# Designing a nanobody against MoaD

The target is the molybdopterin synthase subunit MoaD from Cytophaga.

Target sequence: MKVHVFAALKDVMPAALELNATDIRTIRELKETLLLTYPDAVTLLNACRFSSEKEILPLEKEITDYENIFVIPPSSGG

Starting nanobody, numbered sequentially along the chain: QVQLQESGGGLVQAGGSLRLSCAAAGRTSSLSAMGWFRQAPGKEREFVGTMILSSGRTYYADSVKGRFIISRDNAKNTVYLQMNSLKPEDTAVYYCAALRYDYATGEYEPYWGQGTQVTVSS

This is the structural model for those sequences.
């Protein structure tokens, strides 16, 4: 499973990551793994949304079949 | 509002083993993950491994995979790092870290321990 991060997240973690999907079952577990792996990214990651190529994924979504997950920081409110 | 206390560090010969403990105290009912980092002199802090507390699933850095094992005591809010086949390059201060989920804000809060020294002699 590849995890892709955007915008300011690239300043505090790698822009793309390969993670073992057998150890990560849900978006929540992915988020918790990233938060502990990249502690400098915690503030941004708390505010991020997670997405497939097609849709925003809720925290409880099972992700064992996804090849790519995209981590999207919040946009400026407008 | 979470305090982490590491123990079990010390001096060990290369090829030996050590087991570190990290006990969590305070507002522990909402801990979601616990893990380990290390920092050698003059180097950046390095991720070692983490455990997701709801499932018990673990994830390790490649440099320690197969040699280090994270386990827990469910009753004590304690996680362990069993370090086997130790090498001089494993010498570092080892830090426990934890994530607490704050239901009021919907955000995770990280906490770190003070660290315990592990020294591996050749």
């Amino acid at each position: 499973m590849k995890v892709h991060v955007f915008a300011a997240l690239k300043d505090v973690m790698p822009a793309a990551l390969e993670l073992n999907a057998t150890d990560i079952r849900t978006i929540r577990e992915l988020k918790e793994t990233l938060l502990l792996t990249y502690p400098d990214a915690v503030t941004l990651l708390n505010a991020c949304r997670f997405s497939s190529e097609k849709e925003i994924l809720p925290l409880e979504k099972e992700i064992t079949d996804y090849e790519n997950i995209f981590v999207i920081p919040p946009s400026s409110g407008g | 509002q979470v305090q982490l206390q590491e123990s079990g560090g010390g001096l060990v010969q290369a090829g030996g083993s050590l087991r570190l403990s990290c006990a969590a105290a305070g507002r522990t009912s909402s801990l979601s993950a616990m893990g380990w980092f290390r920092q050698a002199p003059g180097k950046e802090r390095e991720f070692v491994g983490t455990m997701i507390l709801s499932s018990g699933r673990t994830y390790y850095a490649d440099s320690v995979k197969g040699r280090f094992i994270i386990s827990r005591d469910n009753a004590k809010n304690t996680v362990y790092l069993q370090m086997n086949s130790l090498k001089p390059e494993d010498t570092a201060v080892y830090y426990c870290a934890a994530l607490r989920y704050d239901y009021a804000t919907g955000e995770y809060e990280p906490y770190w321990g003070q660290g315990t020294q592990v020294t591996v002699s050749s």

All structures and binding effects here are computed estimates, and only experiments could confirm them.

## Ser54→Tyr

Q: What does Ser54→Tyr in the nanobody's CDR2 do to the starting design?

A: It is predicted to bind about as well as before. The serine has no consistent contact with the target, while the tyrosine reaches the target's Arg28. Aromatic rings often pair well with arginine, but this one brings no evident gain. The starting sequence remains the working design.

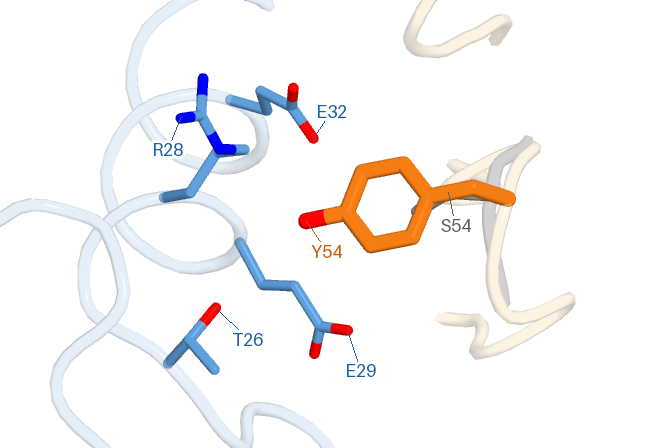
Ser54→Tyr near the target's Thr26, Arg28, Glu29 and Glu32, with the old side chain in gray, the new one in orange and target residues in blue. In every panel, a dashed line is a polar contact in that particular model; the discussion ignores those that don't recur across predictions.

## Thr50→Leu

Q: How does the variant with Thr50→Leu in CDR2 fare?

A: Predicted binding is essentially unchanged. The threonine rests against the target's Leu36, whereas the larger, nonpolar leucine meets Thr33 instead. The nanobody's Arg57 also loses its salt bridge to the target's Glu29. Contacts shift without apparent benefit, and Thr50 stays.

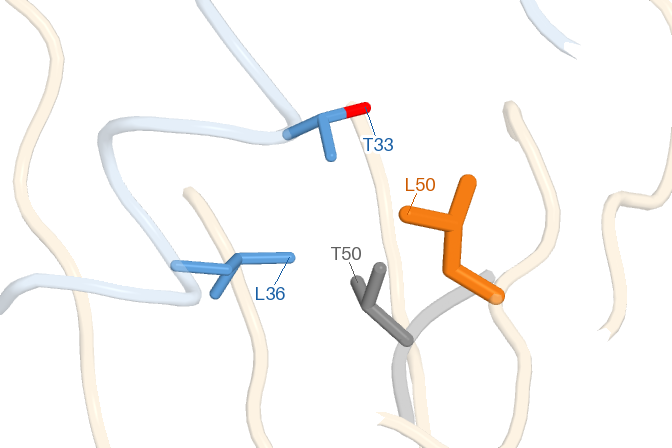
Thr50→Leu with the target's Thr33 and Leu36.

## Tyr59→Leu

Q: What follows from Tyr59→Leu, which replaces a CDR2 ring with a branched side chain?

A: The mutation is expected neither to help nor to hurt. Tyrosine lies against the target's Leu19, in a strand, and Thr33, in a helix. Leucine only grazes these residues, along with Asp23 and Ile24. The nanobody's Thr50 and Ile52 also lose touch with the target's Leu36 and Glu32, respectively. The thinner contacts do not explain the level result. Tyr59 is retained.

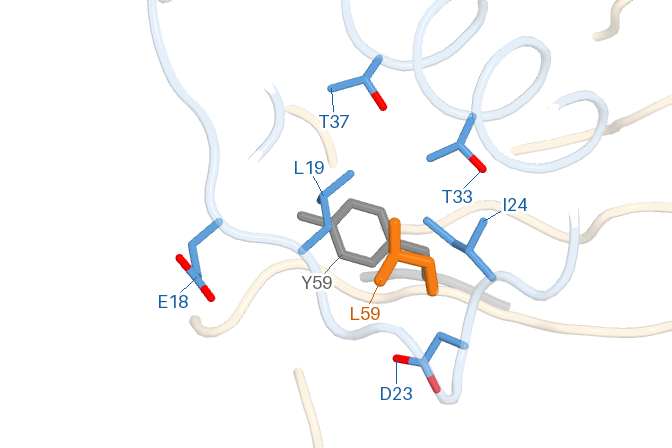
Tyr59→Leu with the target's Glu18, Leu19, Asp23, Ile24, Thr33 and Thr37.

## Ile52→Arg

Q: What happens when Ile52→Arg puts a positive charge in CDR2?

A: The variant is predicted to bind much like the working design. Isoleucine leans on the target's Glu32. Arginine forms a salt bridge with that glutamate and touches Glu29, but it also approaches the target's positive Arg28. Attraction and repulsion may roughly cancel, and the working design keeps Ile52.

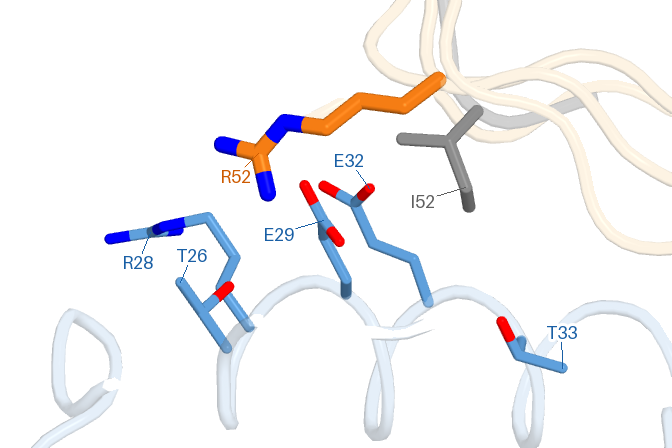
Ile52→Arg with the target's Thr26, Arg28, Glu29, Glu32 and Thr33.

## Leu99→Lys

Q: How does Leu99→Lys in CDR3 affect the design?

A: This variant is predicted to bind far worse. The leucine nestles against Glu32, Leu35 and Leu36 on a target helix. With lysine, the complex cannot be modelled reliably, so its contacts are unknown. A likely reason is that a charged group is costly to bury beside the target's leucines, even with a glutamate nearby. Leu99 stays.

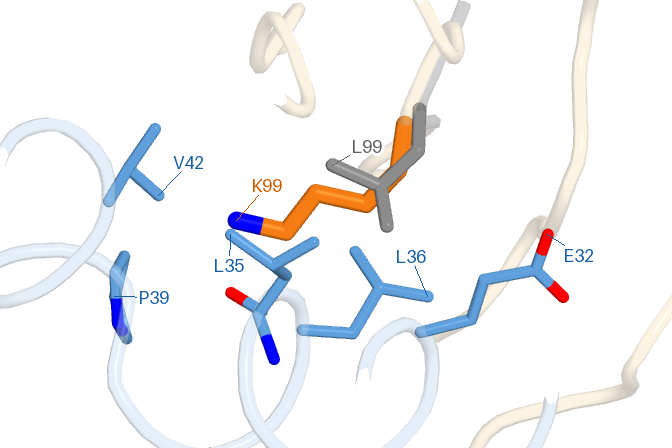
Leu99→Lys, with the variant laid onto the earlier design's pose, beside the target's Glu32, Leu35, Leu36, Pro39 and Val42.

## Ser55→Val

Q: What is the effect of Ser55→Val in CDR2?

A: No real change in binding is predicted. Serine and valine both just brush the target's Glu29. The position seems too peripheral for a more hydrophobic side chain to matter, and the mutation is not adopted.

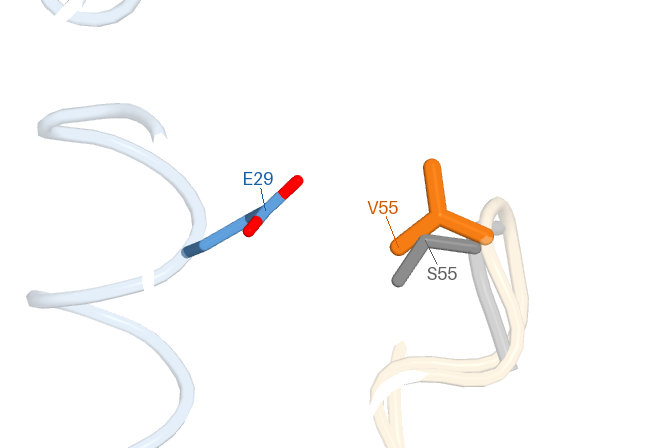
Ser55→Val with the target's Glu29.

## Tyr108→Ile

Q: What does Tyr108→Ile do in CDR3?

A: It is expected to hurt badly. The tyrosine hydrogen-bonds to the target's Arg28 and Glu32 and lies along Lys31, Glu32 and Leu35, while a backbone hydrogen bond links it to Asn46. The isoleucine variant has no trustworthy placement on the target. Isoleucine is shorter and lacks a hydroxyl, so it probably cannot supply the same mix of broad surface and polar bonding. Tyr108 remains.

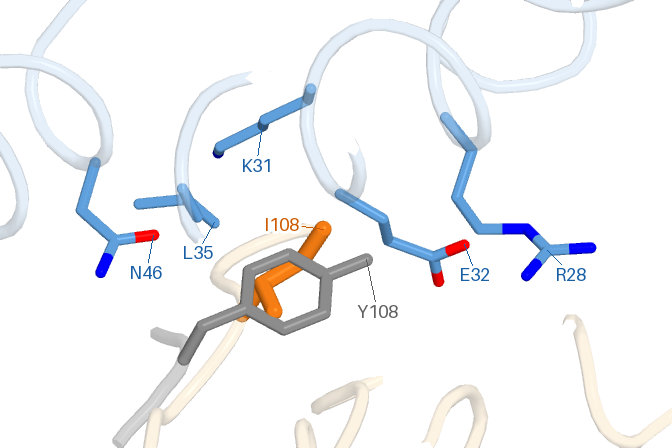
Tyr108→Ile with the target's Arg28, Lys31, Glu32, Leu35 and Asn46.

## Ser32→Ala

Q: What comes of Ser32→Ala in the nanobody's CDR1?

A: The variant is predicted to bind better. Serine makes only glancing contact with the target's Glu32, whereas alanine settles against it. Dropping the hydroxyl may allow a closer fit with no polar group to bury. The gain comes even though the nanobody's Ala33 and Leu99 lose contact with the target's Leu36. This variant becomes the working design.

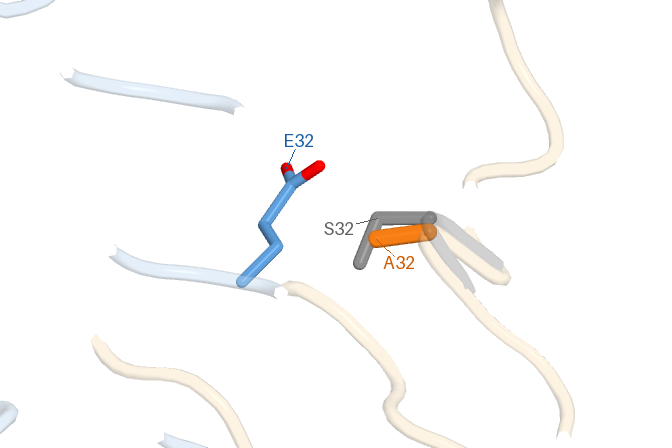
The nanobody's Ser32→Ala with the target's Glu32.

## Ala32→Tyr

Q: How does the new working design respond to Ala32→Tyr in CDR1?

A: Predicted binding falls sharply. Alanine sits directly against the target's Glu32, and with tyrosine in its place no dependable binding arrangement emerges. Since serine and alanine both fit, the simplest inference is that there is too little room for a ring. Ala32 is kept.

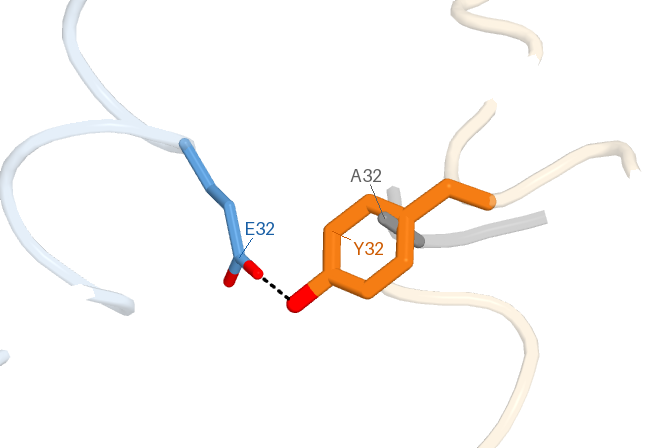
The nanobody's Ala32→Tyr with the target's Glu32.

## Tyr108→Asn

Q: What happens with Tyr108→Asn, a small polar side chain in CDR3?

A: Much worse binding is predicted. The tyrosine bonds to the target's Arg28 and Glu32 and covers Lys31 and Leu35, while the asparagine variant's position on the target is too uncertain to describe. Asparagine can form hydrogen bonds, but it probably lacks the reach and surface needed here. The working design keeps its tyrosine.

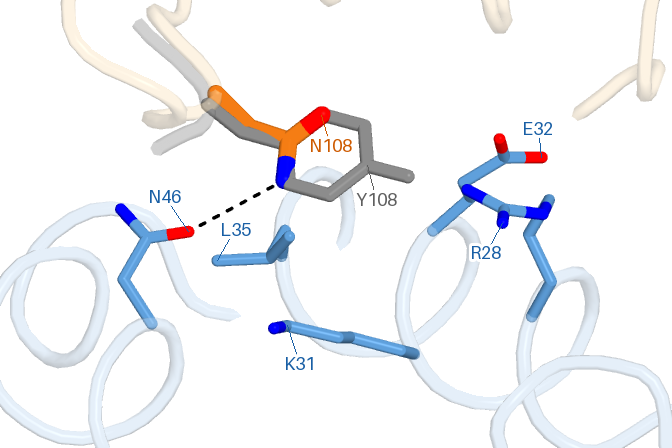
Tyr108→Asn with the target's Arg28, Lys31, Glu32, Leu35 and Asn46.

## Pro110→Ile

Q: What does Pro110→Ile, near the end of CDR3, change?

A: This mutation is expected to help. Proline touches only the target's Val42, while isoleucine spreads across Leu36, Pro39 and Val42. The nanobody's Leu99 also regains its contact with the target's Leu36. The branched hydrocarbon appears to cover this nonpolar patch more fully. Ile110 joins Ala32 in the working design.

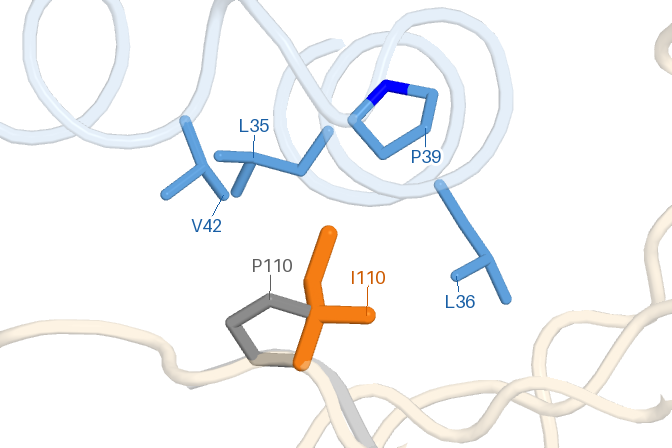
Pro110→Ile with the target's Leu35, Leu36, Pro39 and Val42.

## Leu99→Asn

Q: How does Leu99→Asn, polar but uncharged, fare in CDR3?

A: It is predicted to bind worse. Asparagine hydrogen-bonds to the backbone of the target's Glu32, but gives up leucine's close fit against Glu32, Leu35 and Leu36. Elsewhere, the nanobody's Tyr108 loses its hydrogen bond to the target's Arg28, and Ile110 loses contact with Pro39. Together with the lysine result, this suggests that the site needs nonpolar bulk. Leu99 is retained.

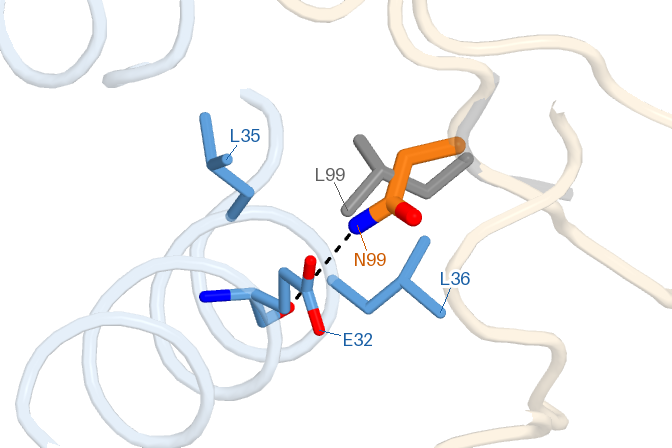
Leu99→Asn with the target's Glu32, Leu35 and Leu36.

## Arg57→Tyr

Q: What results from Arg57→Tyr in CDR2?

A: Better binding is predicted. Arginine forms a salt bridge with the target's Glu29 and touches Asp23 and Arg25, which puts it close to another positive charge. Tyrosine gives up the salt bridge and lies against Asp23, Ile24 and Thr33. Relief from repulsion and the ring's new contacts may both contribute. Tyr57 is carried into the working design with Ala32 and Ile110.

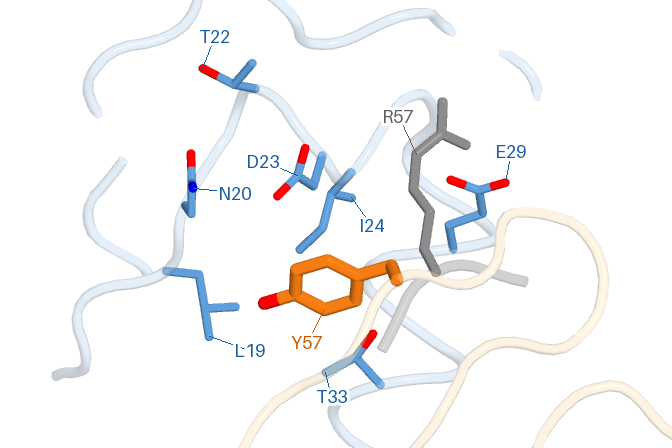
Arg57→Tyr with the target's Leu19, Asn20, Thr22, Asp23, Ile24, Glu29 and Thr33.

## Tyr108→Lys

Q: What does Tyr108→Lys, a long positive side chain in CDR3, do?

A: The mutation is expected to hurt greatly. Lysine touches only the target's Asn46, losing tyrosine's hydrogen bonds and its contacts with Lys31, Glu32 and Leu35. The nanobody's Ala33, Tyr101 and Tyr103 pick up the target's Leu36, Leu35 and Arg28, respectively, while its Tyr57 leaves Thr33 and its Glu107 leaves Asn46. This rearrangement apparently cannot make up for the missing ring and hydroxyl, and Tyr108 stays.

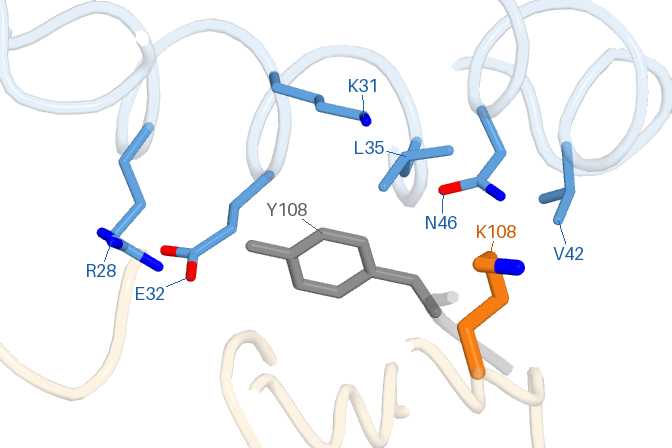
Tyr108→Lys with the target's Arg28, Lys31, Glu32, Leu35, Val42 and Asn46.

## Ile110→Arg

Q: How does the variant with Ile110→Arg in CDR3 compare?

A: It is predicted to bind worse than the working design. Arginine still touches the target's Pro39 and hydrogen-bonds to its backbone, but abandons isoleucine's contacts with Leu36 and Val42. The target's Leu36 also loses the nanobody's Leu99 and gains Thr50. The new bond seems a poor exchange for covering the nonpolar patch, so Ile110 remains.

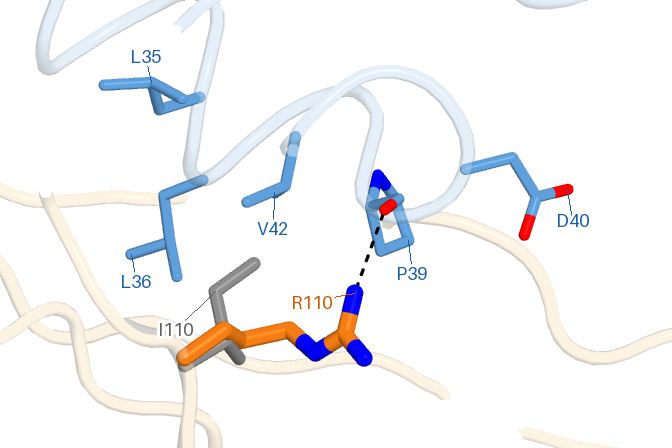
Ile110→Arg with the target's Leu35, Leu36, Pro39, Asp40 and Val42.

## Tyr108→Glu

Q: What happens when Tyr108→Glu places a negative charge in CDR3?

A: Predicted binding is far worse. Glutamate forms a salt bridge with the target's Lys31 and preserves the Leu35 contact and the backbone hydrogen bond to Asn46. However, it loses tyrosine's hydrogen bonds to Arg28 and Glu32, and sits near Glu32's like charge. The nanobody's Thr50 again replaces Leu99 against the target's Leu36. As with the other replacements, losing the ring and hydroxyl is the likely cost, here perhaps compounded by repulsion. The mutation is not adopted.

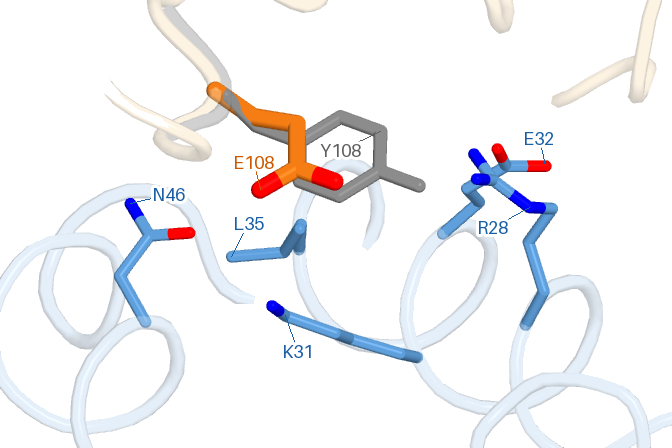
Tyr108→Glu with the target's Arg28, Lys31, Glu32, Leu35 and Asn46.

## The resulting design

Q: Which design comes out best overall?

A: The one carrying Ser32→Ala, Arg57→Tyr and Pro110→Ile. It is predicted to bind far better than the starting nanobody, and its interface is modelled with confidence.

Final sequence: QVQLQESGGGLVQAGGSLRLSCAAAGRTSSLAAMGWFRQAPGKEREFVGTMILSSGYTYYADSVKGRFIISRDNAKNTVYLQMNSLKPEDTAVYYCAALRYDYATGEYEIYWGQGTQVTVSS

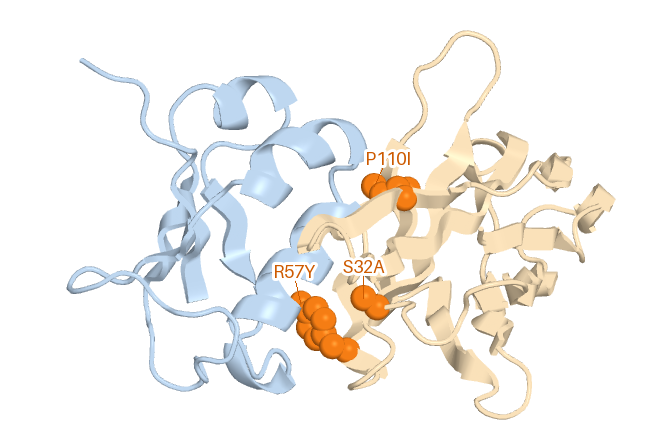
The whole final complex, with the target in pale blue, the nanobody in pale orange and the side chains that differ from the start as orange spheres.

## What MoaD wants from a binder

Q: Which features do the predictions favor?

A: They favor close coverage of the target's helical surface from Arg28 to Val42, mainly by CDR3. Tyrosine at nanobody position 108 appears central, bonding to the target's Arg28 and Glu32 while lying over Lys31 and Leu35. Hydrophobic side chains suit positions 99 and 110, with leucine against the target's Leu35 and Leu36, and isoleucine across Leu36, Pro39 and Val42. The framework's Phe37, Phe47 and Trp112 add contacts with the target's Thr37 and Pro39, though no variant tests their importance.

Outside CDR3, the predictions favor a small alanine at nanobody position 32 and a tyrosine at 57, facing the target's Asp23, Ile24 and Thr33. The mutations tried at positions 50, 52, 54, 55 and 59 make little predicted difference.

The predictions argue against a bulky side chain at position 32, polar or charged ones at 99, arginine at 110, and trading Tyr108 for an aliphatic, small polar or charged residue. On this surface, a new salt bridge or hydrogen bond is not expected to repay the loss of a well-fitted ring or hydrophobic side chain in CDR3.